Designing a minibinder against a DUF1499 protein

The surface covered by this binder is made largely of loops and a neighbouring stretch of strand, rich in aromatic and other hydrophobic side chains. It belongs to the target, a DUF1499 domain-containing protein from Gammaproteobacteria. The binder is a helical miniprotein of 80 residues. All structures and binding changes here come from computation, and none has been measured.

Target sequence: MQADSDELPCPESPNCVSSLVSGKQNISPLYFNDTDNSQIKERLVNTLQSWPNAEVISSNEQVVITVFTTPWLKFKDDLILIIRPDGRVDVRSSSRIGYYDFGANRRRVELLRATLTPVQ

Starting binder sequence: MKFLKKFFSKKEYINIKILLSDFEYYEENDGEAPEDFNEEIFSKINEFLLKEIKKYAEMPGKKGLKKQIKLLKEYIKAME

Computed backbone of the complex, before any changes:
């Protein structure tokens, strides 16, 4: 089932990526073999909690929200994950301030994908 | 400008040139970082320059990056 792009919008600035927008800011969602949302949530949270600059601030079987602090410039970036019933996880990673993120938001999502979903 | 040269090592000069190249690429490509960009570069420049870079990075819109590029060019010019 297709998600509404209004759920995870990006402003025009390049410091935002979303699986629900088109164009330069688009990024692929995560895909899990397992359709059990509780298991997907646990895997997401366990991985994110192990990352040194990440703080999971809210989580349930539908949504996981994590705040990142970048190591040298100390920017706060928000990672929002929406867990769909079919094992798709829609994602948005975005900086709270500024305009340019030097690719940090995209790299973060791709690292998460590589860590958790090496095979669909 | 010549007094700035006294405070920068040859290695730091090289790192500032790398950072300038990366920022110019980012400006020209409006939202795409160079594939080889590594944030660790920020640990390889002096703290005063880093503070100014951070200050401009917090600015809304495209002005911050333009100011960062100008700042880096001024540092390089002072060291040459």
């Amino acid at each position: 089932m297709q998600a509404d792009s209004d759920e995870l919008p990006c402003p025009e600035s390049p410091n935002c990526v979303s699986s629900l927008v088109s164009g330069k800011q688009n990024i692929s969602p995560l895909y899990f073999n397992d359709t059990d949302n509780s298991q997907i949530k646990e895997r997401l949270v366990n991985t994110l909690q192990s990352w040194p600059n990440a703080e999971v601030i809210s989580s349930n079987e539908q949504v996981v929200i994590t705040v990142f602090t970048t190591p040298w410039l100390k920017f706060k970036d928000d990672l929002i994950l929406i867990i769909r019933p079919d094992g798709r996880v829609d994602v948005r990673s975005s900086s709270r301030i500024g305009y340019y993120d030097f690719g940090a938001n995209r790299r973060r999502v791709e690292l998460l994908r590589a860590t958790l979903t090496p095979v669909q | 400008m010549k007094f700035l040269k006294k405070f920068f090592s040859k290695k730091e000069y090289i790192n500032i040139k790398i950072l300038l190249s990366d920022f110019e690429y980012y400006e020209e490509n409006d939202g795409e970082a160079p594939e080889d960009f590594n944030e660790e570069i920020f640990s390889k420049i002096n703290e005063f320059l880093l503070k100014e870079i951070k200050k401009y990075a917090e600015m809304p819109g495209k002005k911050g990056l333009k100011k960062q590029i100008k700042l880096l060019k001024e540092y390089i010019k002072a060291m040459e």

At the outset, the binder's third helix lies against target Trp72, while its fourth runs past target Leu73, Phe75 and Ile97. The fifth meets target Tyr99 and Tyr100, and the second helix and the loop after it gather around target Phe102. Each mutant is made from, and compared with, the best design so far, called the parent sequence. Swaps are always in the binder.

1. Methionine in place of Glu58 leaves predicted binding essentially unchanged. Both side chains rest against target Phe75 and Ile97 from the fourth helix. The carbon stem of glutamate may already supply what these hydrophobic neighbours need, so that removing its charge adds little. The starting design remains the parent sequence.

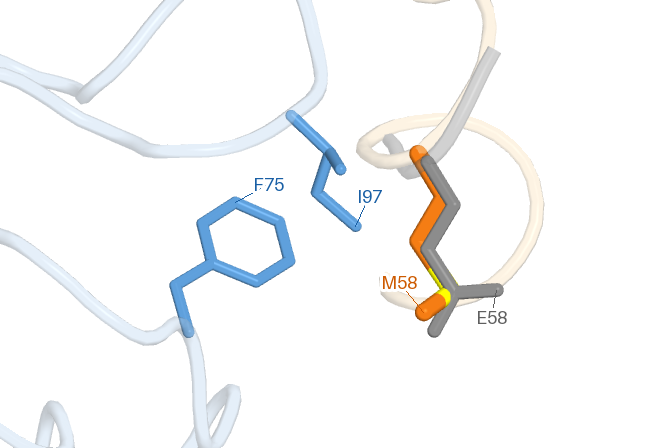
Methionine in place of Glu58 near target Phe75 and Ile97, with the old side chain gray, the new one orange and target residues blue. Throughout, dashed lines are the polar contacts of just the one model drawn; only those that persist from model to model count as bonds in the text.

2. Valine in place of Asp30 and isoleucine in place of Gly61 give a large predicted loss. The original loop residues only graze target Lys24 and Tyr99, respectively, and the mutant cannot be placed reliably on the target. Such light contacts explain little, though branched side chains may hinder turns that aspartate and glycine make easily.

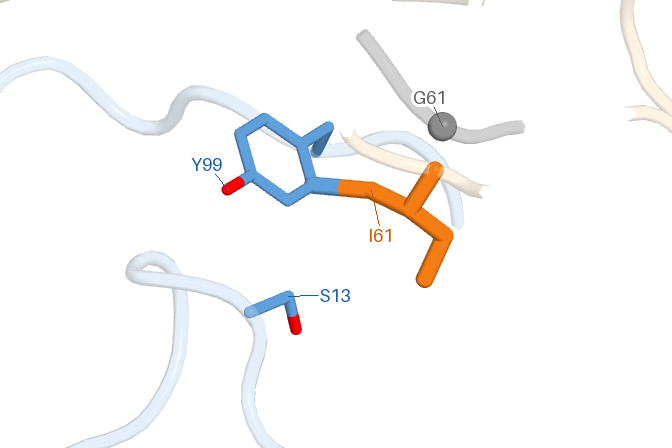
Isoleucine in place of Gly61, with target Ser13 and Tyr99.

3. With valine in place of both Phe23 and Phe42, the result is a predicted loss. In the parent sequence, Phe23 on the second helix meets target Phe102, and Phe42 on the third meets target Trp72 and Leu73. Valine may be too short to fill these spaces, but the mutant's contacts are uncertain and either swap could be responsible.

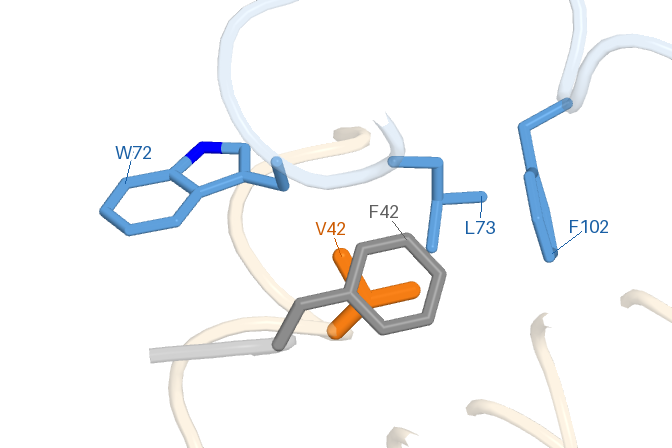
Valine in place of Phe42, with target Trp72, Leu73 and Phe102.

4. Arginine in place of Tyr26, together with alanine in place of Glu39, brings a large predicted loss. From the second helix, Tyr26 lies against target Tyr100 and Phe102 and hydrogen bonds to target Asp101 and the backbone of Asp101 and Phe102. Glu39, on the third helix, touches target Trp72. No dependable complex emerges, but a charge among aromatic rings and reduced cover for the tryptophan are both plausible costs.

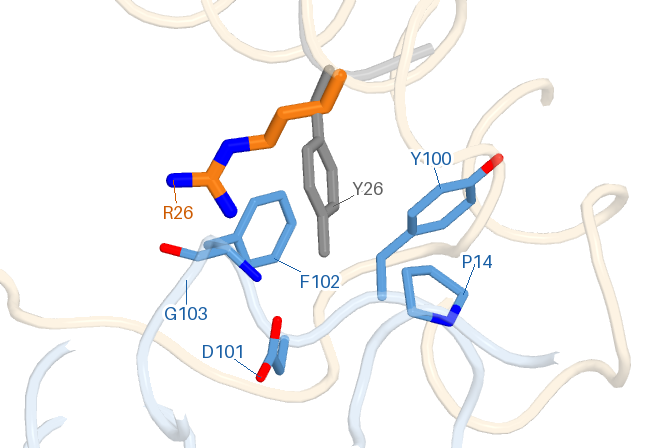
Arginine in place of Tyr26, overlaid on the parent's pose beside target Tyr100, Asp101 and Phe102.

5. Isoleucine in place of Phe42 and tryptophan in place of Lys54 produce a predicted loss. Both original residues touch target Leu73, with Lys54 reaching it from the fourth helix, and their replacements cannot be located with confidence. Shape may matter more than hydrophobicity here: isoleucine lacks a flat ring, and tryptophan is much broader than a flexible lysine.

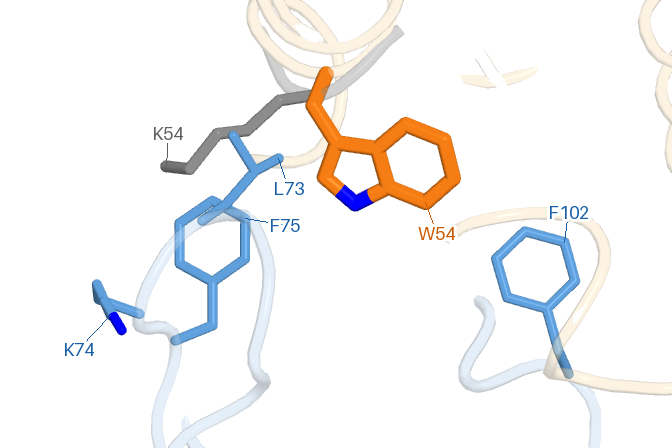
Tryptophan in place of Lys54, with target Leu73, Lys74 and Phe75.

6. Proline in place of Gly61 and asparagine in place of Lys62 lead to a predicted loss. Gly61 brushes target Tyr99 from the loop before the fifth helix, where Lys62 lies against the same ring. Proline could constrain the turn, and asparagine offers less hydrocarbon than lysine, although there is no trustworthy bound structure to confirm either idea.

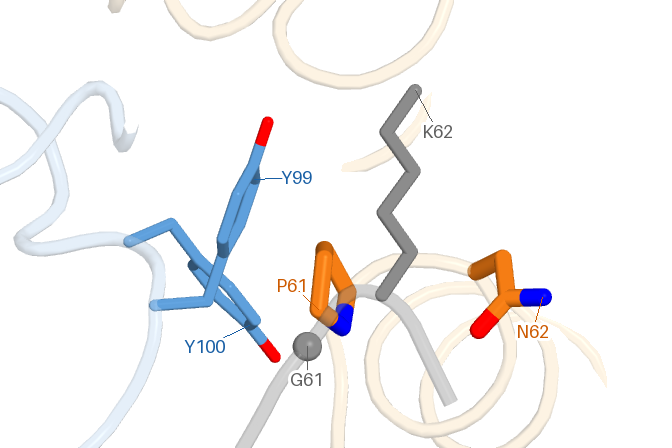
Proline in place of Gly61 and asparagine in place of Lys62, with target Tyr99 and Tyr100.

7. The mutant with leucine in place of Tyr26 and asparagine in place of Phe37 shows a predicted loss. Both original rings contact target Phe102, with Phe37 doing so from a loop. Leucine cannot make tyrosine's side-chain hydrogen bonds, and polar asparagine is probably a poor partner for a phenyl ring. The new arrangement is unresolved, and the two effects cannot be separated.

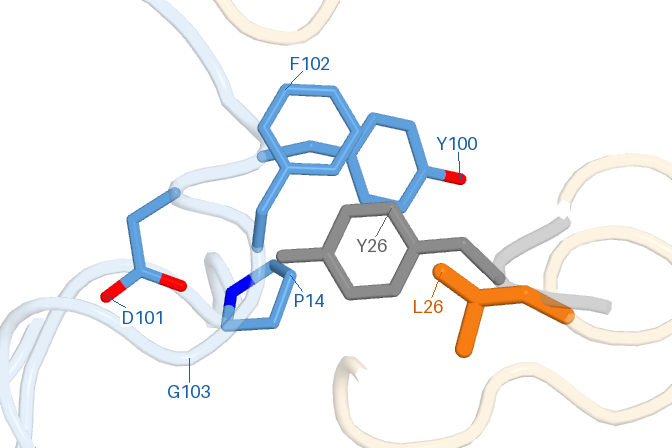
Leucine in place of Tyr26, overlaid on the parent's pose beside target Tyr100, Asp101 and Phe102.

8. Asparagine in place of Tyr26, paired with methionine in place of Ala57, gives a large predicted loss. Ala57 sits on the fourth helix against target Phe75, where a longer side chain may not fit. Asparagine also removes the ring that meets target Tyr100 and Phe102. Where this mutant would sit on the target is unclear.

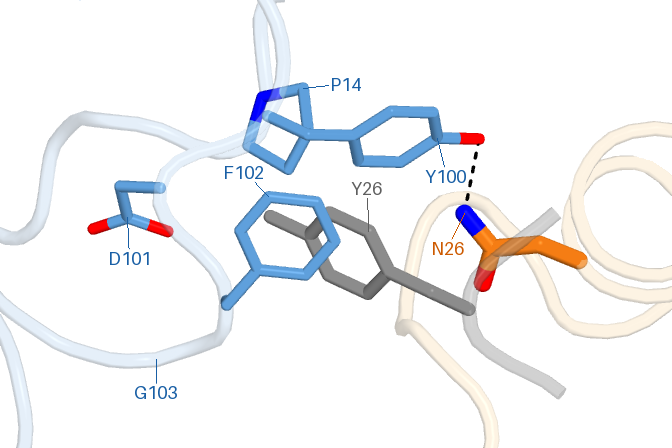
Asparagine in place of Tyr26, with target Tyr100, Asp101 and Phe102.

9. Tryptophan in place of Glu39 and aspartate in place of Glu58 cause a large predicted loss, with no reliable placement of the binder. The added ring may crowd target Trp72. Aspartate shortens the stem that reaches target Phe75 and Ile97, and a need for length there would agree with the tolerance of methionine in mutant 1.

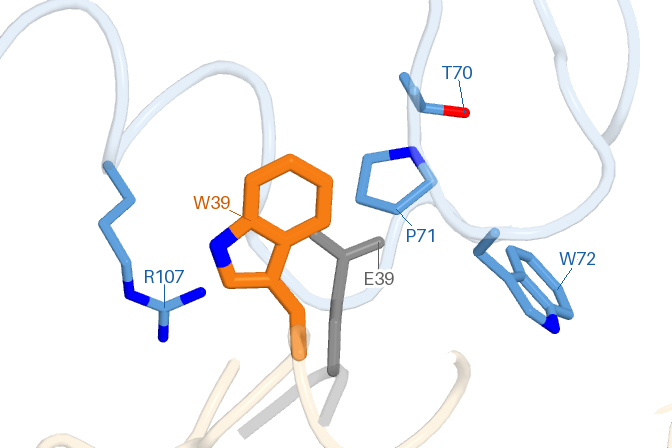
Tryptophan in place of Glu39, with target Thr70, Trp72 and Arg107.

10. Leucine in place of Phe23 and alanine in place of Tyr26 yield a predicted gain. Both smaller residues still touch target Phe102, although position 26 gives up its hydrogen bonds and its contact with target Tyr100. The contacts alone do not explain the gain; perhaps a slimmer second helix settles more comfortably against the target loop. Tyr26 is evidently dispensable in this setting, so the losses in mutants 4, 7 and 8 may reflect the particular replacements or their companion swaps. Both swaps enter the parent sequence.

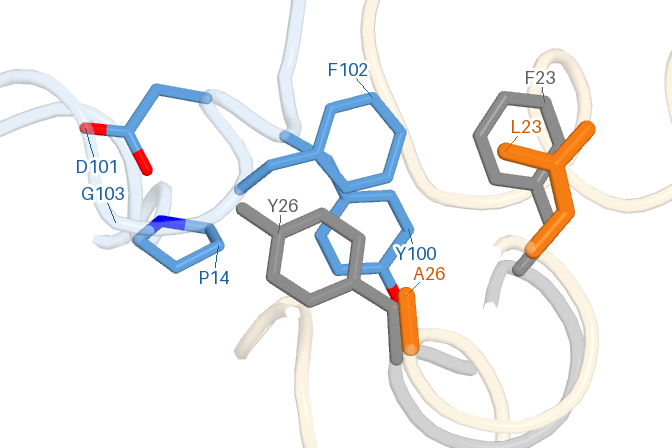
Leucine in place of Phe23 and alanine in place of Tyr26, with target Tyr100, Asp101 and Phe102.

11. Valine in place of Lys62 brings a large predicted gain. In the current parent, the lysine touches target Tyr99 and Tyr100, whereas valine touches only Tyr99. Elsewhere, binder Leu19 now meets target Phe102, binder Asp22 rests against and hydrogen bonds to target Tyr100, and binder Ala26 leaves Phe102. This lone swap earns the credit, possibly because a compact, uncharged side chain suits the tyrosine ring and lets the interface readjust. Val62 is carried forward.

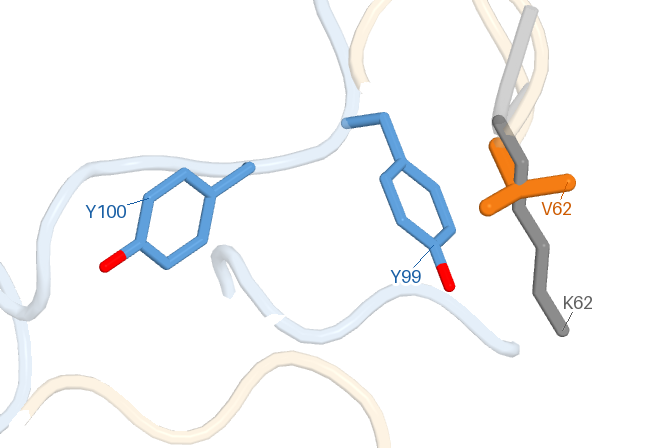
Valine in place of Lys62, with target Tyr99 and Tyr100.

12. With tryptophan in place of Ala26 and phenylalanine in place of Ser43, there is a large predicted loss. Ala26 now lies against target Tyr100, and Ser43 on the third helix against target Trp72. Small residues already in contact may leave no room for big rings, though the mutant's structure is too uncertain to show a clash.

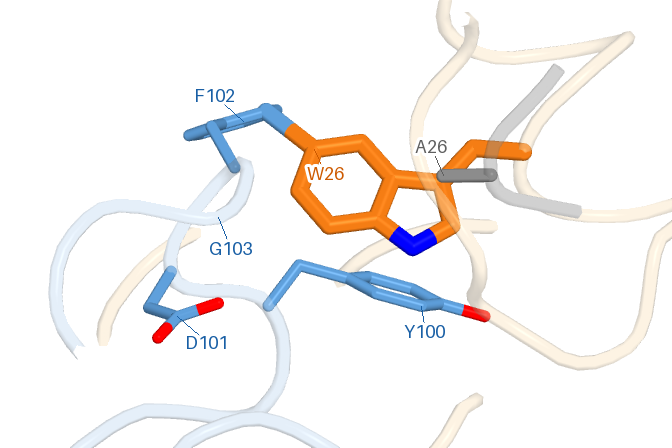
Tryptophan in place of Ala26, with target Tyr100, Asp101 and Phe102.

13. Phenylalanine in place of Leu23 and valine in place of Phe42 result in a large predicted loss. In the parent sequence, Leu23 contacts target Tyr100 and Phe102, while Phe42 spans target Trp72, Leu73 and Phe102. The new contacts cannot be established. As in mutants 3 and 5, a loss accompanies removal of the Phe42 ring, which suggests that it matters, although each case includes another swap.

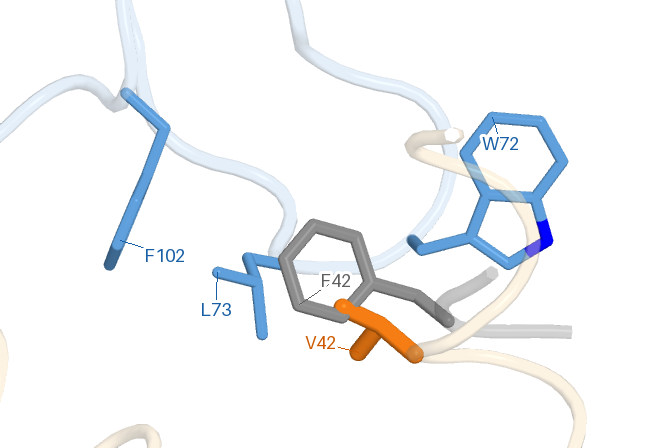
Valine in place of Phe42, with target Trp72, Leu73 and Phe102.

14. Methionine in place of both Phe37 and Gln68 gives a predicted gain. Met37 keeps the loop's contact with target Phe102 and adds a hydrogen bond from its backbone to target Arg107. On the fifth helix, Met68 presses against Phe102, which glutamine only skims. Binder Ala57 also reaches that ring, while the Leu19 and Asp22 contacts gained in mutant 11 disappear. Flexible hydrophobic chains may enclose target Phe102 more snugly, but neither swap can be credited alone. Both join the parent sequence.

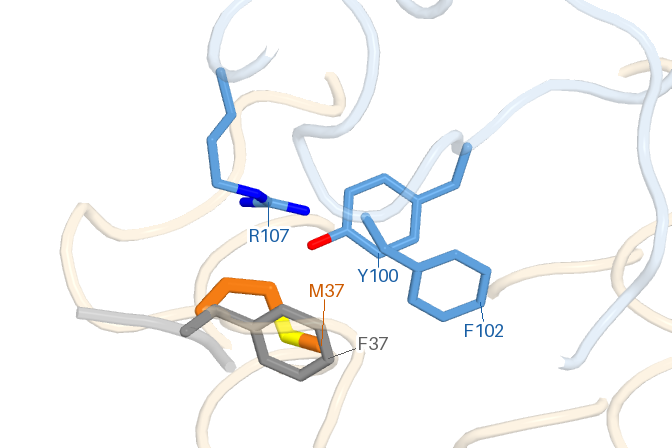
Methionine in place of Phe37, with target Tyr100, Phe102 and Arg107.

15. Histidine in place of Met59 and alanine in place of Gly61 incur a large predicted loss. Both original loop residues lightly touch target Tyr99, and Met59 also grazes target Gly98. These contacts do not account for the result, and the mutant has no convincing bound position. Together with mutants 2 and 6, it hints that this turn relies on glycine's backbone freedom.

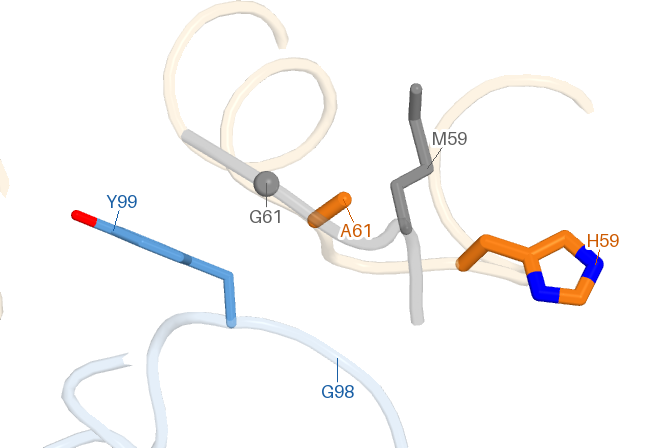
Histidine in place of Met59 and alanine in place of Gly61, overlaid on the parent's pose beside target Gly98 and Tyr99.

16. For tyrosine in place of Ala33 and methionine in place of Ser43, the outcome is a large predicted loss. Each keeps its predecessor's partners: target Tyr100 and Phe102 for loop position 33, and target Trp72 for position 43. However, binder Glu40 loses contact with Trp72, and binder Lys54 loses its hydrogen bond to the backbone of target Leu73. The added bulk may push neighbouring parts of the interface apart.

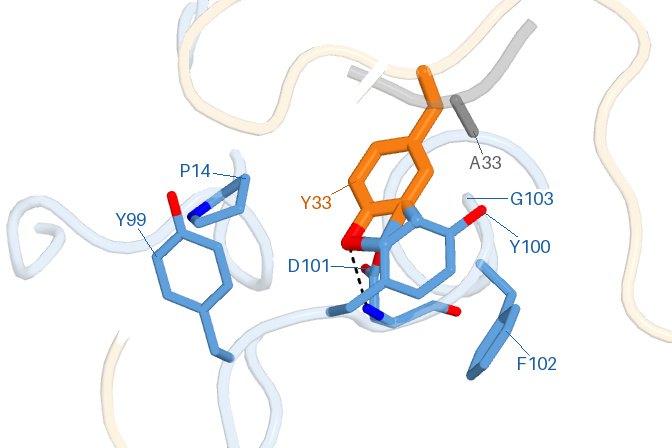
Tyrosine in place of Ala33, with target Pro14, Tyr100 and Phe102.

17. Glycine in place of Ala57 produces a large predicted loss. Alanine's methyl group touches target Phe75 and Phe102, and without it the binder has no well-defined position. Glycine may leave a hydrophobic gap, destabilize the fourth helix, or both. The parent sequence keeps its alanine.

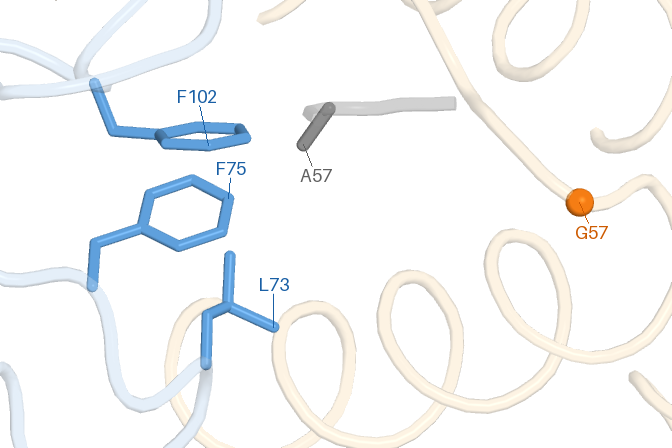
Glycine in place of Ala57, overlaid on the parent's pose beside target Leu73, Phe75 and Phe102.

The best design overall is mutant 14, which carries Leu23, Ala26, Met37, Val62 and Met68. It shows a large predicted gain over the start, and its interface is modelled with confidence.

Final binder sequence: MKFLKKFFSKKEYINIKILLSDLEYAEENDGEAPEDMNEEIFSKINEFLLKEIKKYAEMPGVKGLKKMIKLLKEYIKAME

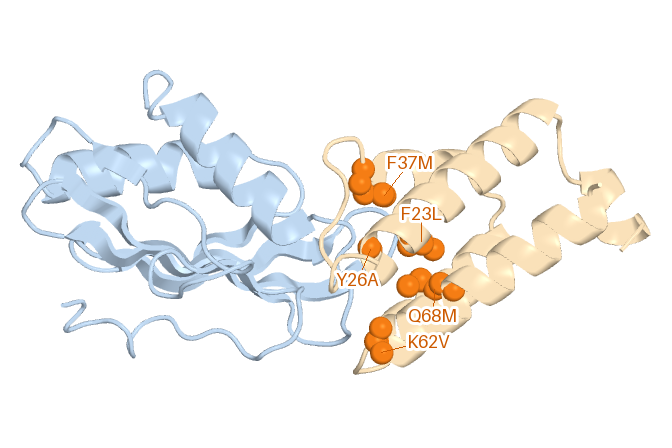
The whole final complex, with the target pale blue, the binder pale orange and side chains that differ from the start as orange spheres.

The predictions favor a binder that surrounds target Phe102 and Tyr100 with mostly small or flexible hydrophobic side chains. Binder Leu23 and Ala33 touch both rings, Ala26 and Leu65 meet Tyr100, and Met37 and Met68 meet Phe102. Binder Phe42 supplies an aromatic link from Phe102 to target Trp72 and Leu73. The clearest evidence comes from single swaps, which favor valine over lysine at position 62, beside target Tyr99, and alanine over glycine at 57, beside target Phe75 and Phe102.

Around this centre, the preferred model covers target Trp72 with binder Glu39, Glu40 and Ser43, and target Leu73 with binder Leu50 and Lys54. Position 58 accepts either glutamate or methionine. Binder Asp30 and Glu39 form salt bridges with target Lys24 and Arg107, respectively, though neither is tested alone. With the caution that paired swaps require, the predictions favor keeping the ring at 42 and glycine at 61, and avoiding a small polar residue at 37 or added bulk in place of Ala26, Ala33, Glu39, Ser43 and Ala57.